Student: The target is a predicted metal-sulfur cluster biosynthetic enzyme from Methanopyri, in the MinD N-terminal domain family, possibly just one domain of it. The binder is a nanobody.

Target sequence: MPSEEEVLKELKKVKDPHTGLDIVSMRLVEEVNADEENIEVVVRPTNPFCPSALMIVEQVKATLESAFEGVNVDVKLVGHVLTEEEE

Starting nanobody: QVQLQESGGGLVQAGGSLRLSCAASGTSNPNFPAGWYRQAPGKEREFVAAIRSGGKTNYADSVKGRFTISRDNAKNTVYLQMNSLKPEDTAVYYCAVMEISYYTRSDYFYWGQGTQVTVSS

The predicted pose of the binder on its target:
């Protein structure tokens, strides 16, 4: 069963390609919700126009799906120019 | 799965115009958010323009007043009209598109393969 602590540990493997720092240390992970069946992660970039944010979302999904088989992983990007409409 | 096909790049003299197209297939949302980014040799990919679902647009300061993003929902195509082109606009231009899966709450993003724009002096 995934805990938020275990999810955050896995997310330290995901690096911002611009800085080389992990996204947890950069405080890009705004929210983590985890239970037996679901993990939800909310990512907020420091720059709303950043192209790296799109790749970071993909890497978060892949990393957590690999680490927590059988658990649904939802990743949302907030504070980005492409996602800030109609919330 | 969304697939993007970019076109309209090429070689143009400074002061000229080009219109880039990004045709999206496989999207279920005709009001898909989309944007254009560009990458010059030796530089990081940078934001150029975006159009949101509601039609609101954003532009990088370096292109404001010269470039216009638009979307034709009937054709599932996003355009970038580039006027008053300068040599510093030379780059590979990439289309980016967002799709929301109606089965999940995840955001999905797609990139085109890029189209070269070269502006000679």
């Amino acid at each position: 069963m995934p805990s938020e602590e275990e999810v955050l540990k896995e997310l330290k493997k995901v690096k911002d390609p611009h800085t080389g720092l992990d996204i947890v240390s950069m405080r890009l992970v705004e929210e983590v919700n985890a239970d037996e069946e679901n993990i939800e992660v909310v990512v907020r970039p420091t720059n709303p126009f950043c192209p790296s944010a799109l790749m970071i979302v993909e890497q978060v999904k892949a990393t957590l799906e690999s680490a927590f088989e059988g658990v649904n992983v939802d990743v949302k990007l907030v504070g980005h120019v492409l996602t800030e409409e109609e919330e | 799965q969304v697939q993007l096909q970019e076109s309209g790049g090429g070689l143009v003299q400074a002061g000229g115009s080009l219109r880039l197209s990004c045709a999206a297939s496989g999207t279920s949302n005709p009001n898909f958010p989309a944007g254009w980014y560009r990458q010059a040799p030796g530089k990081e990919r940078e934001f150029v323009a975006a159009i949101r679902s509601g039609g609101k647009t954003n532009y990088a300061d370096s292109v404001k007043g010269r470039f216009t993003i638009s979307r034709d929902n009937a054709k599932n195509t996003v355009y970038l009209q580039m006027n008053s082109l300068k040599p510093e606009d030379t780059a590979v231009y990439y289309c980016a598109v967002m799709e929301i899966s109606y089965y999940t709450r995840s955001d999905y993003f797609y990139w085109g393969q890029g189209t070269q724009v070269t502006v000679s002096s």

Where is the site?

Tutor: It spans the target's F49 and P51, helix residues L54 to K61, the D74–L77 strand, and the tail from V81 to E86. Numbering is sequential along each chain, without an antibody scheme. Every structure and binding outcome here is computed, and none is measured.

In the starting model, the nanobody's framework residues Y37, R45, F47 and W111 cover the target's F49–L54 region. CDR1 and CDR2 meet the tail, while CDR3 follows the strand and rests F109 against target L54, V57, L77, L82 and T83.

Student: With K56→R/R105→G/D107→S, does the nanobody hold onto the target as well as before?

Tutor: Yes, about as well, by prediction. In CDR3, S107 keeps the aspartate's hydrogen bonds to the backbone of target V75 and L77, though it stops touching K76. Position 105 only grazes the strand, and 56 has no steady contact either way. The starting design stays.

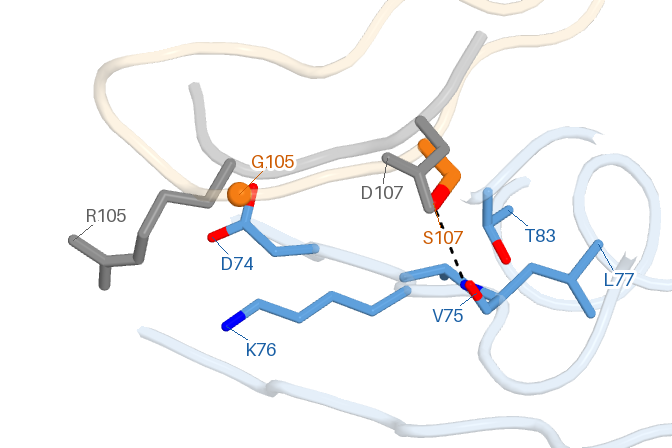
D107→S and R105→G beside target D74–L77, with old side chains gray, new ones orange and target residues blue. The close-ups each come from a single predicted structure, whose polar contacts are dashed; the discussion ignores those that don't recur across predictions.

Student: What is expected of S101→D/D107→L/Y108→H?

Tutor: Binding is likely much impaired, and the model cannot place the nanobody reliably. Leucine's side chain cannot hydrogen-bond, which may matter against the target strand, but these three CDR3 mutations cannot be separated.

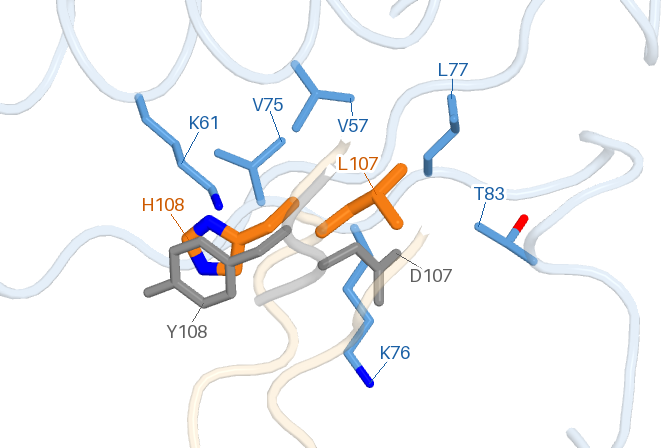
D107→L and Y108→H, overlaid on the earlier pose near target K61 and V75–L77.

Student: Does A34→L/S106→A/Y108→A help or hurt?

Tutor: It hurts predicted binding. Alanine lacks the hydroxyl of S106, and that position's hydrogen bonds to target D74 and V75 disappear. The binder's F109 also leaves target L77 and L82, while L34, like the alanine before it, only brushes L82.

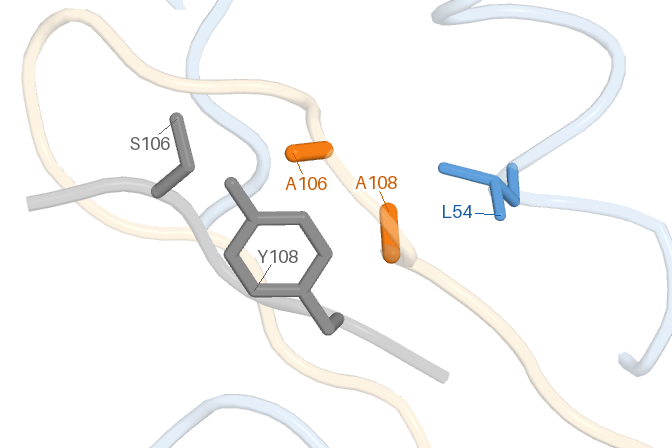
S106→A and Y108→A near target L54, with the old binder overlaid on the new pose.

Student: Is the interaction likely to be reinforced by N29→S/Y103→D/R105→G?

Tutor: Yes, likely reinforced, and this mutant becomes the best design so far. The contacts don't explain it: positions 29 and 103 have no steady partner, and 105 still skims the target strand.

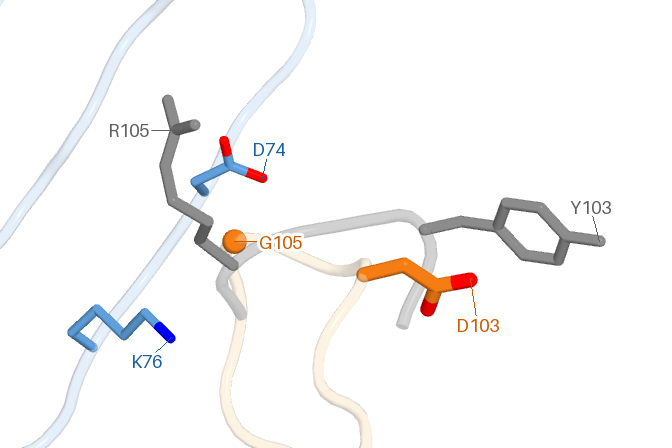
R105→G and Y103→D near target D74 and K76.

Student: What is the effect of R52→M/K56→H?

Tutor: Negative, strongly so in the prediction, with no dependable pose. In the best design so far, CDR2's R52 hydrogen-bonds to target V81's backbone, and both R52 and K56 lie against target E86. Losing two positive charges beside this acidic tail is a plausible cause.

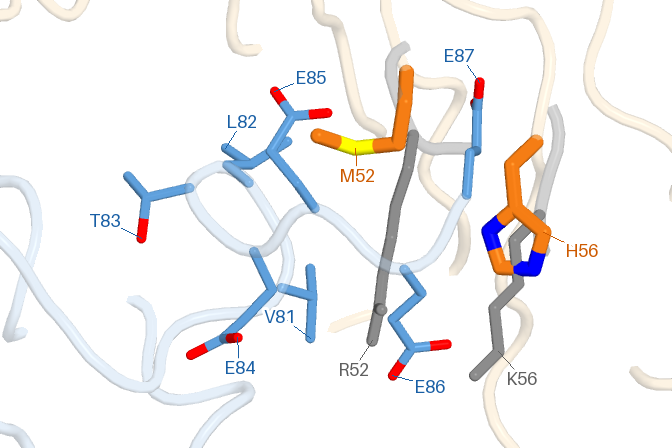
R52→M and K56→H beside target V81–E87.

Student: Does the R52→Y/G55→D mutant hold on as well as the best design so far?

Tutor: No, it is predicted to hold far less well, and its placement is uncertain. G55's backbone normally hydrogen-bonds to target E86. An aspartate there could repel the glutamate, just as tyrosine removes the positive charge nearby.

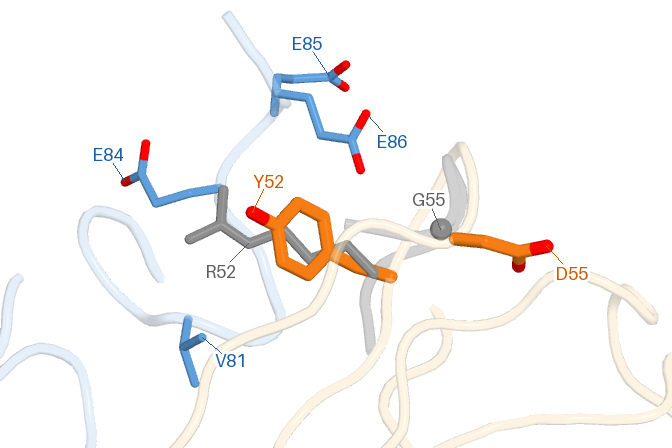
R52→Y and G55→D, overlaid on the earlier pose near target V81 and E84–E86.

Student: What is the expected outcome of G54→S/K56→R?

Tutor: Binding is likely much impaired, without a trustworthy pose. K56→R was tolerated in an earlier combination, so suspicion falls on G54. It only grazes target E86, but glycine may allow a CDR2 turn that serine disfavors.

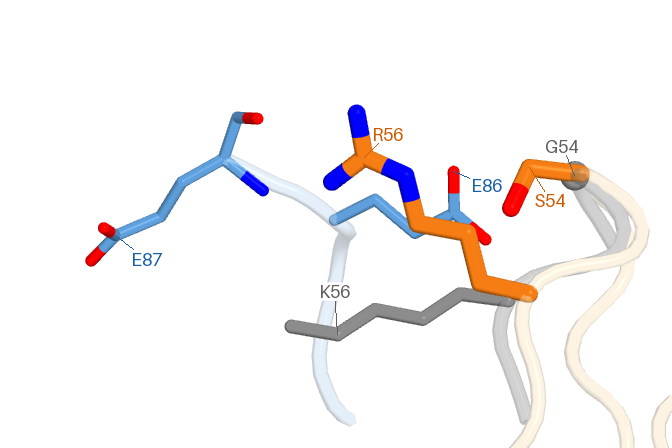
K56→R and G54→S, overlaid on the earlier pose near target E86 and E87.

Student: Does P33→R/G105→L/D107→E help or hurt?

Tutor: It is predicted to hurt. CDR1's R33 adds hydrogen bonds to the backbone of target L82 and T83, and L105's backbone bonds to K76. However, E107 loses the backbone pairing with target V75 and the salt bridge to K76, and the binder's S106 also releases V75. The longer acid may fit the strand poorly.

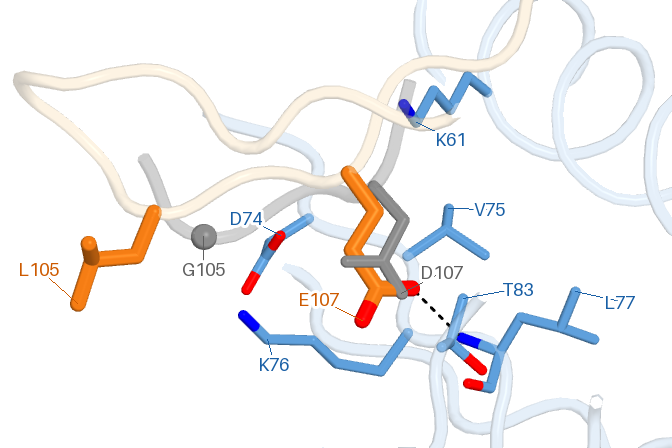
D107→E and G105→L near target K61 and D74–L77.

Student: Is K56→R/M98→N/D107→S likely to reinforce the interaction?

Tutor: No, it is likely left as is, so nothing is carried forward. R56 forms a salt bridge with target E86, and N98 trades packing on T83 for a hydrogen bond to L82's backbone. S107 leaves the strand and bonds to target K61. Gains at the tail may offset losses at the strand.

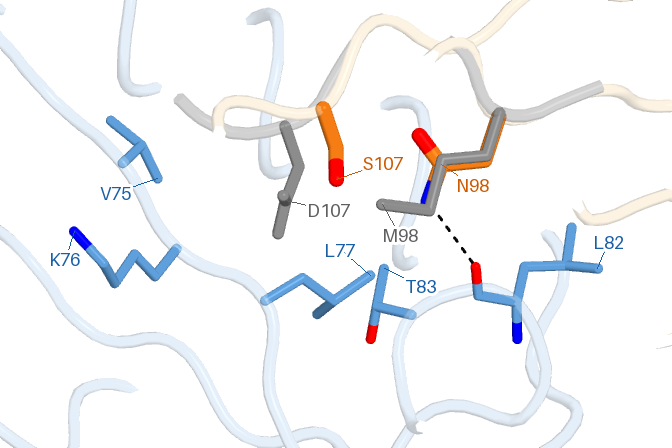
D107→S and M98→N near target V75–L77, L82 and T83.

Student: What is the effect of G35→L/R52→F?

Tutor: Negative, by a large predicted margin, with no reliable pose. Phenylalanine offers neither arginine's charge nor its hydrogen bond to target V81. Leucine may also crowd the spot where G35 just reaches target L82.

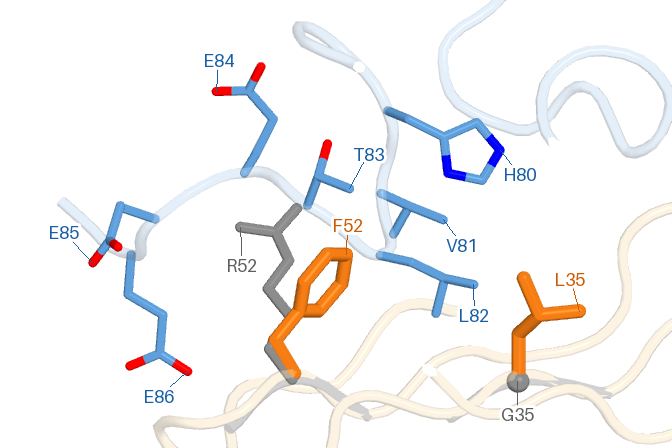
R52→F and G35→L, overlaid on the earlier pose near target H80–E86.

Student: With P33→V/N58→I, does the nanobody still hold on as well?

Tutor: No, predicted binding is far weaker and the pose is unresolved. P33 rests on target L82, and CDR2's N58 on target F49 and V81. Hydrophobic replacements look reasonable for such partners, so shape or loop conformation may matter more than greasiness.

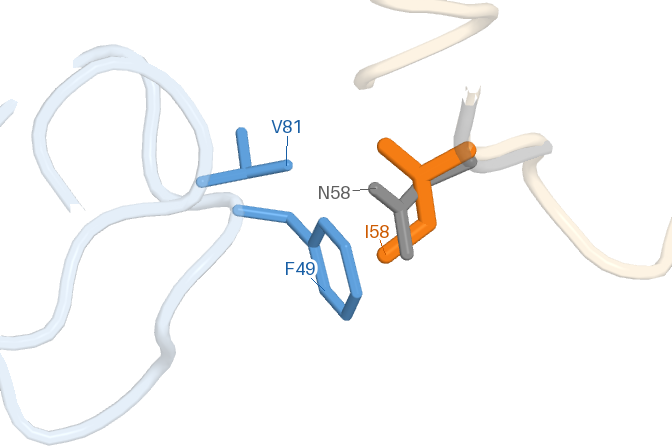
N58→I, overlaid on the earlier pose near target F49 and V81.

Student: What is expected of N58→R/Y108→G?

Tutor: Binding is likely much impaired. R58 still touches target F49 and V81, but glycine gives up Y108's packing on target K61. The binder's S106 also loses target D74, and its E44 loses target H18. The tyrosine may help brace CDR3.

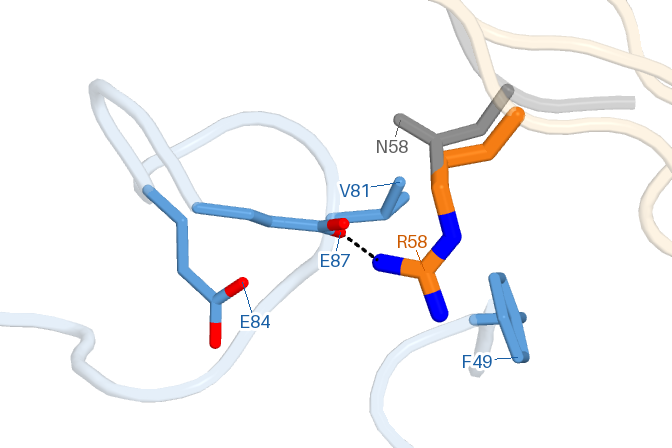
N58→R near target F49 and V81.

Student: Does G35→P/Y108→T help or hurt?

Tutor: It hurts the prediction greatly. P35 gains packing on target V81 and L82, but the binder's A50 and N58 lose V81, as though displaced. T108 misses target K61, and the bond from S106 to target D74 disappears again.

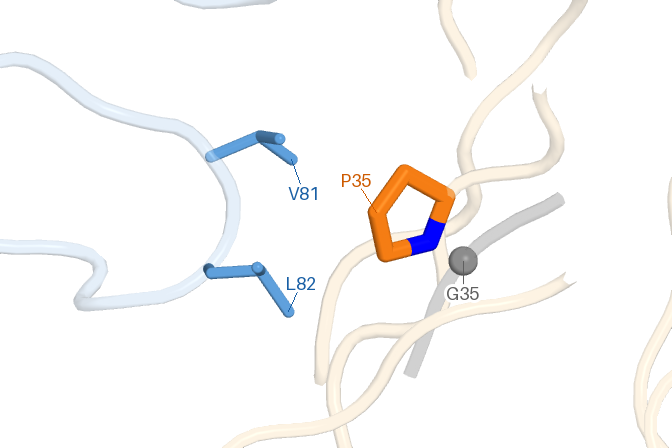
G35→P beside target V81 and L82.

Student: Is M98→H/G105→S likely to reinforce the interaction?

Tutor: Yes, likely reinforced, making this the best design so far. At the base of CDR3, H98 keeps methionine's packing on target T83 and adds a hydrogen bond to L82's backbone. S105 settles against target D74, which glycine only grazed. Either could account for the gain, which comes despite S106 losing its bond to D74.

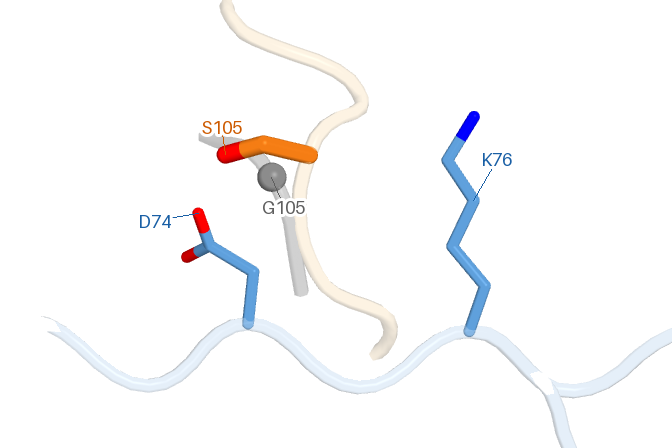
G105→S near target D74 and K76.

Student: What does K56→R/S105→G do?

Tutor: Negative, as predicted. R56 engages target E86 more than the lysine does in this design, but G105 drops the packing on target D74, and S106 loses its bond to target V75. That suggests the serine at 105 contributes.

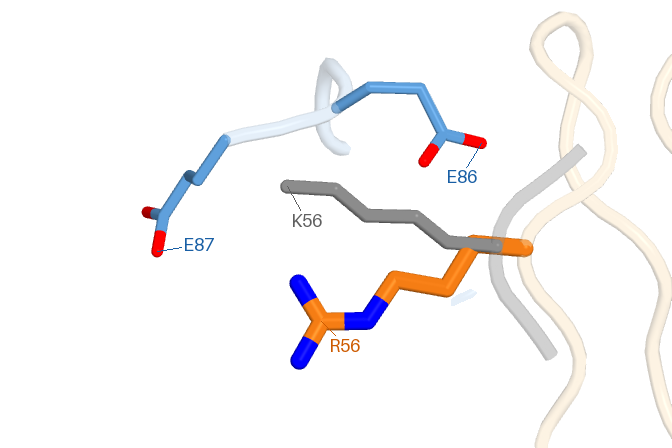
K56→R near target E86 and E87.

Student: Does the S53→F/D107→S mutant hold on as well?

Tutor: Yes, about as well in the model, so the best design so far stands. F53 gives CDR2 a new contact with target E85, and S107 preserves the backbone bonds to target V75 and L77. A small polar residue seems sufficient at 107.

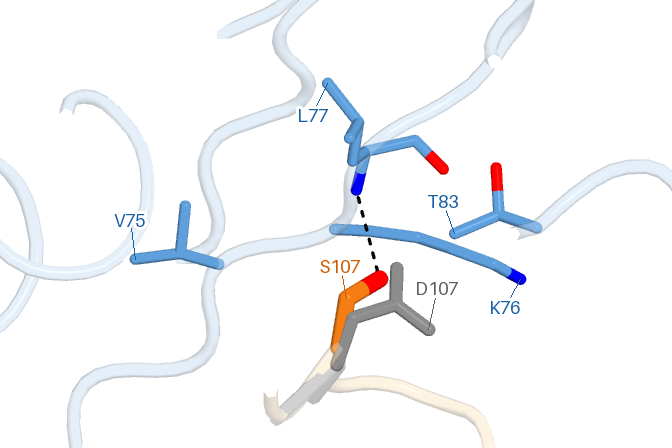
D107→S beside target V75–L77 and T83.

Student: What is the expected outcome of N58→R/S105→G?

Tutor: Binding is likely impaired. R58 keeps asparagine's partners, target F49 and V81, while G105 again leaves target D74, although the binder's T104 and S106 pick it up. Both mutants restoring this glycine fare worse, which points toward position 105 without isolating it.

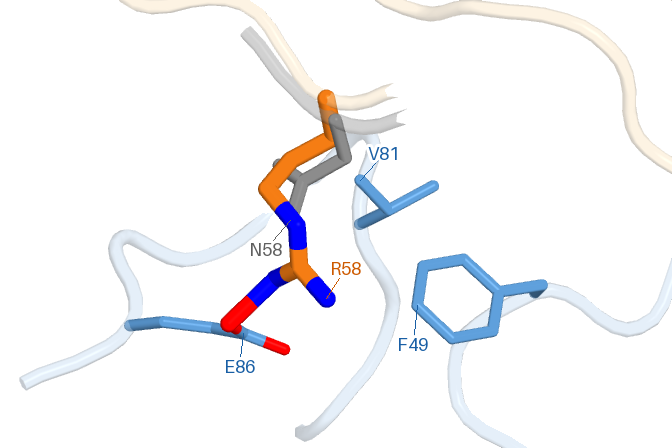
N58→R near target F49, V81 and E86.

Student: Does T104→Y/S105→N help or hurt?

Tutor: It helps predicted binding, giving a new best design so far. Y104 keeps the backbone hydrogen bond to target K76, N105 stays against target D74, and S106 regains its bond to D74. The pair may seat CDR3 better along the strand, though neither earns the credit alone.

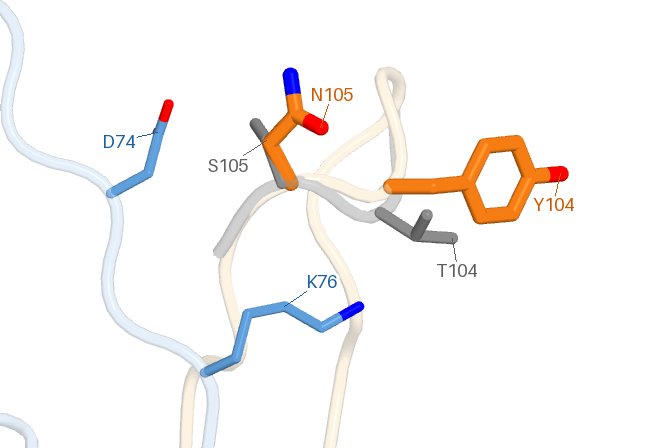
S105→N and T104→Y near target D74 and K76.

Student: Is R52→W/K56→H/D107→F likely to reinforce the interaction?

Tutor: No, it is likely severely undermined, and no convincing pose emerges. It removes both positive charges beside target E86 and puts a bulky ring where D107 pairs with the target strand, so either region could be responsible.

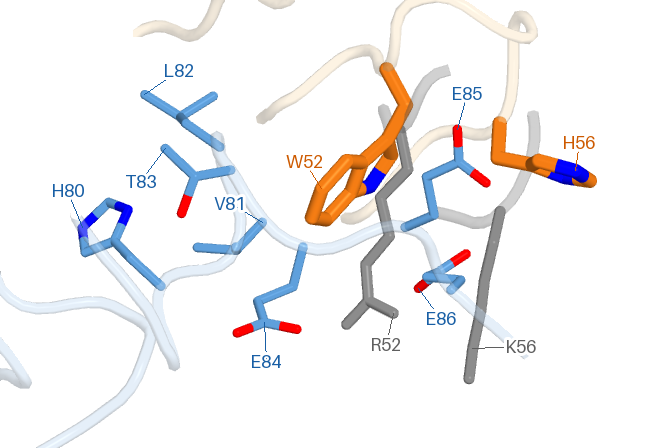
R52→W and K56→H, overlaid on the earlier pose near target H80–E86.

Student: Which design comes out best overall?

Tutor: The one carrying N29→S/M98→H/Y103→D/T104→Y/R105→N. Its predicted binding is far better than the starting design's, and its interface is modelled with confidence.

Final sequence: QVQLQESGGGLVQAGGSLRLSCAASGTSSPNFPAGWYRQAPGKEREFVAAIRSGGKTNYADSVKGRFTISRDNAKNTVYLQMNSLKPEDTAVYYCAVHEISYDYNSDYFYWGQGTQVTVSS

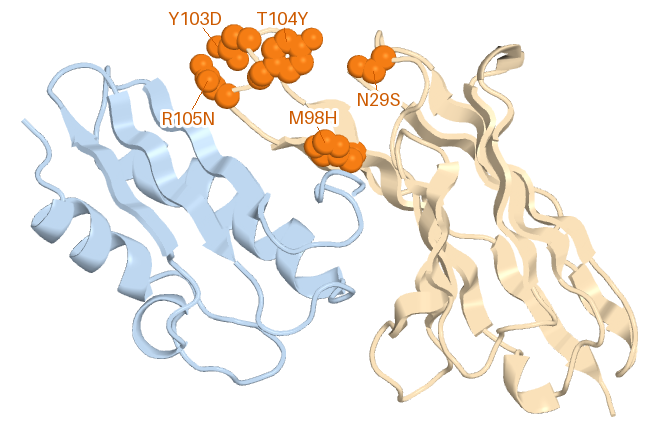
The final complex, with the target pale blue, the binder pale orange and side chains differing from the start as orange spheres.

Student: So what does this target want from a binder?

Tutor: The predictions favor hydrophobic cover for target F49, P51, L54 and V57, supplied by the binder's Y37, F47, F109 and W111, though none of these is varied here.

Along the target's D74–L77 strand, they favor backbone pairing and compact polar side chains: asparagine or serine at binder position 105, serine at 106, and aspartate or serine at 107. They also favor tyrosine at 104, and keeping Y108 against target K61.

At the tail, they favor the binder's P33, N58 and H98 against target V81–T83. Beside target E86, they favor R52 and K56, with glycines at 54 and 55.

They disfavor replacing R52 or Y108, enlarging G35, and putting leucine, phenylalanine or glutamate at 107. Every mutant combines several mutations, so these preferences are inferences, and added contacts alone do not ensure better predicted binding.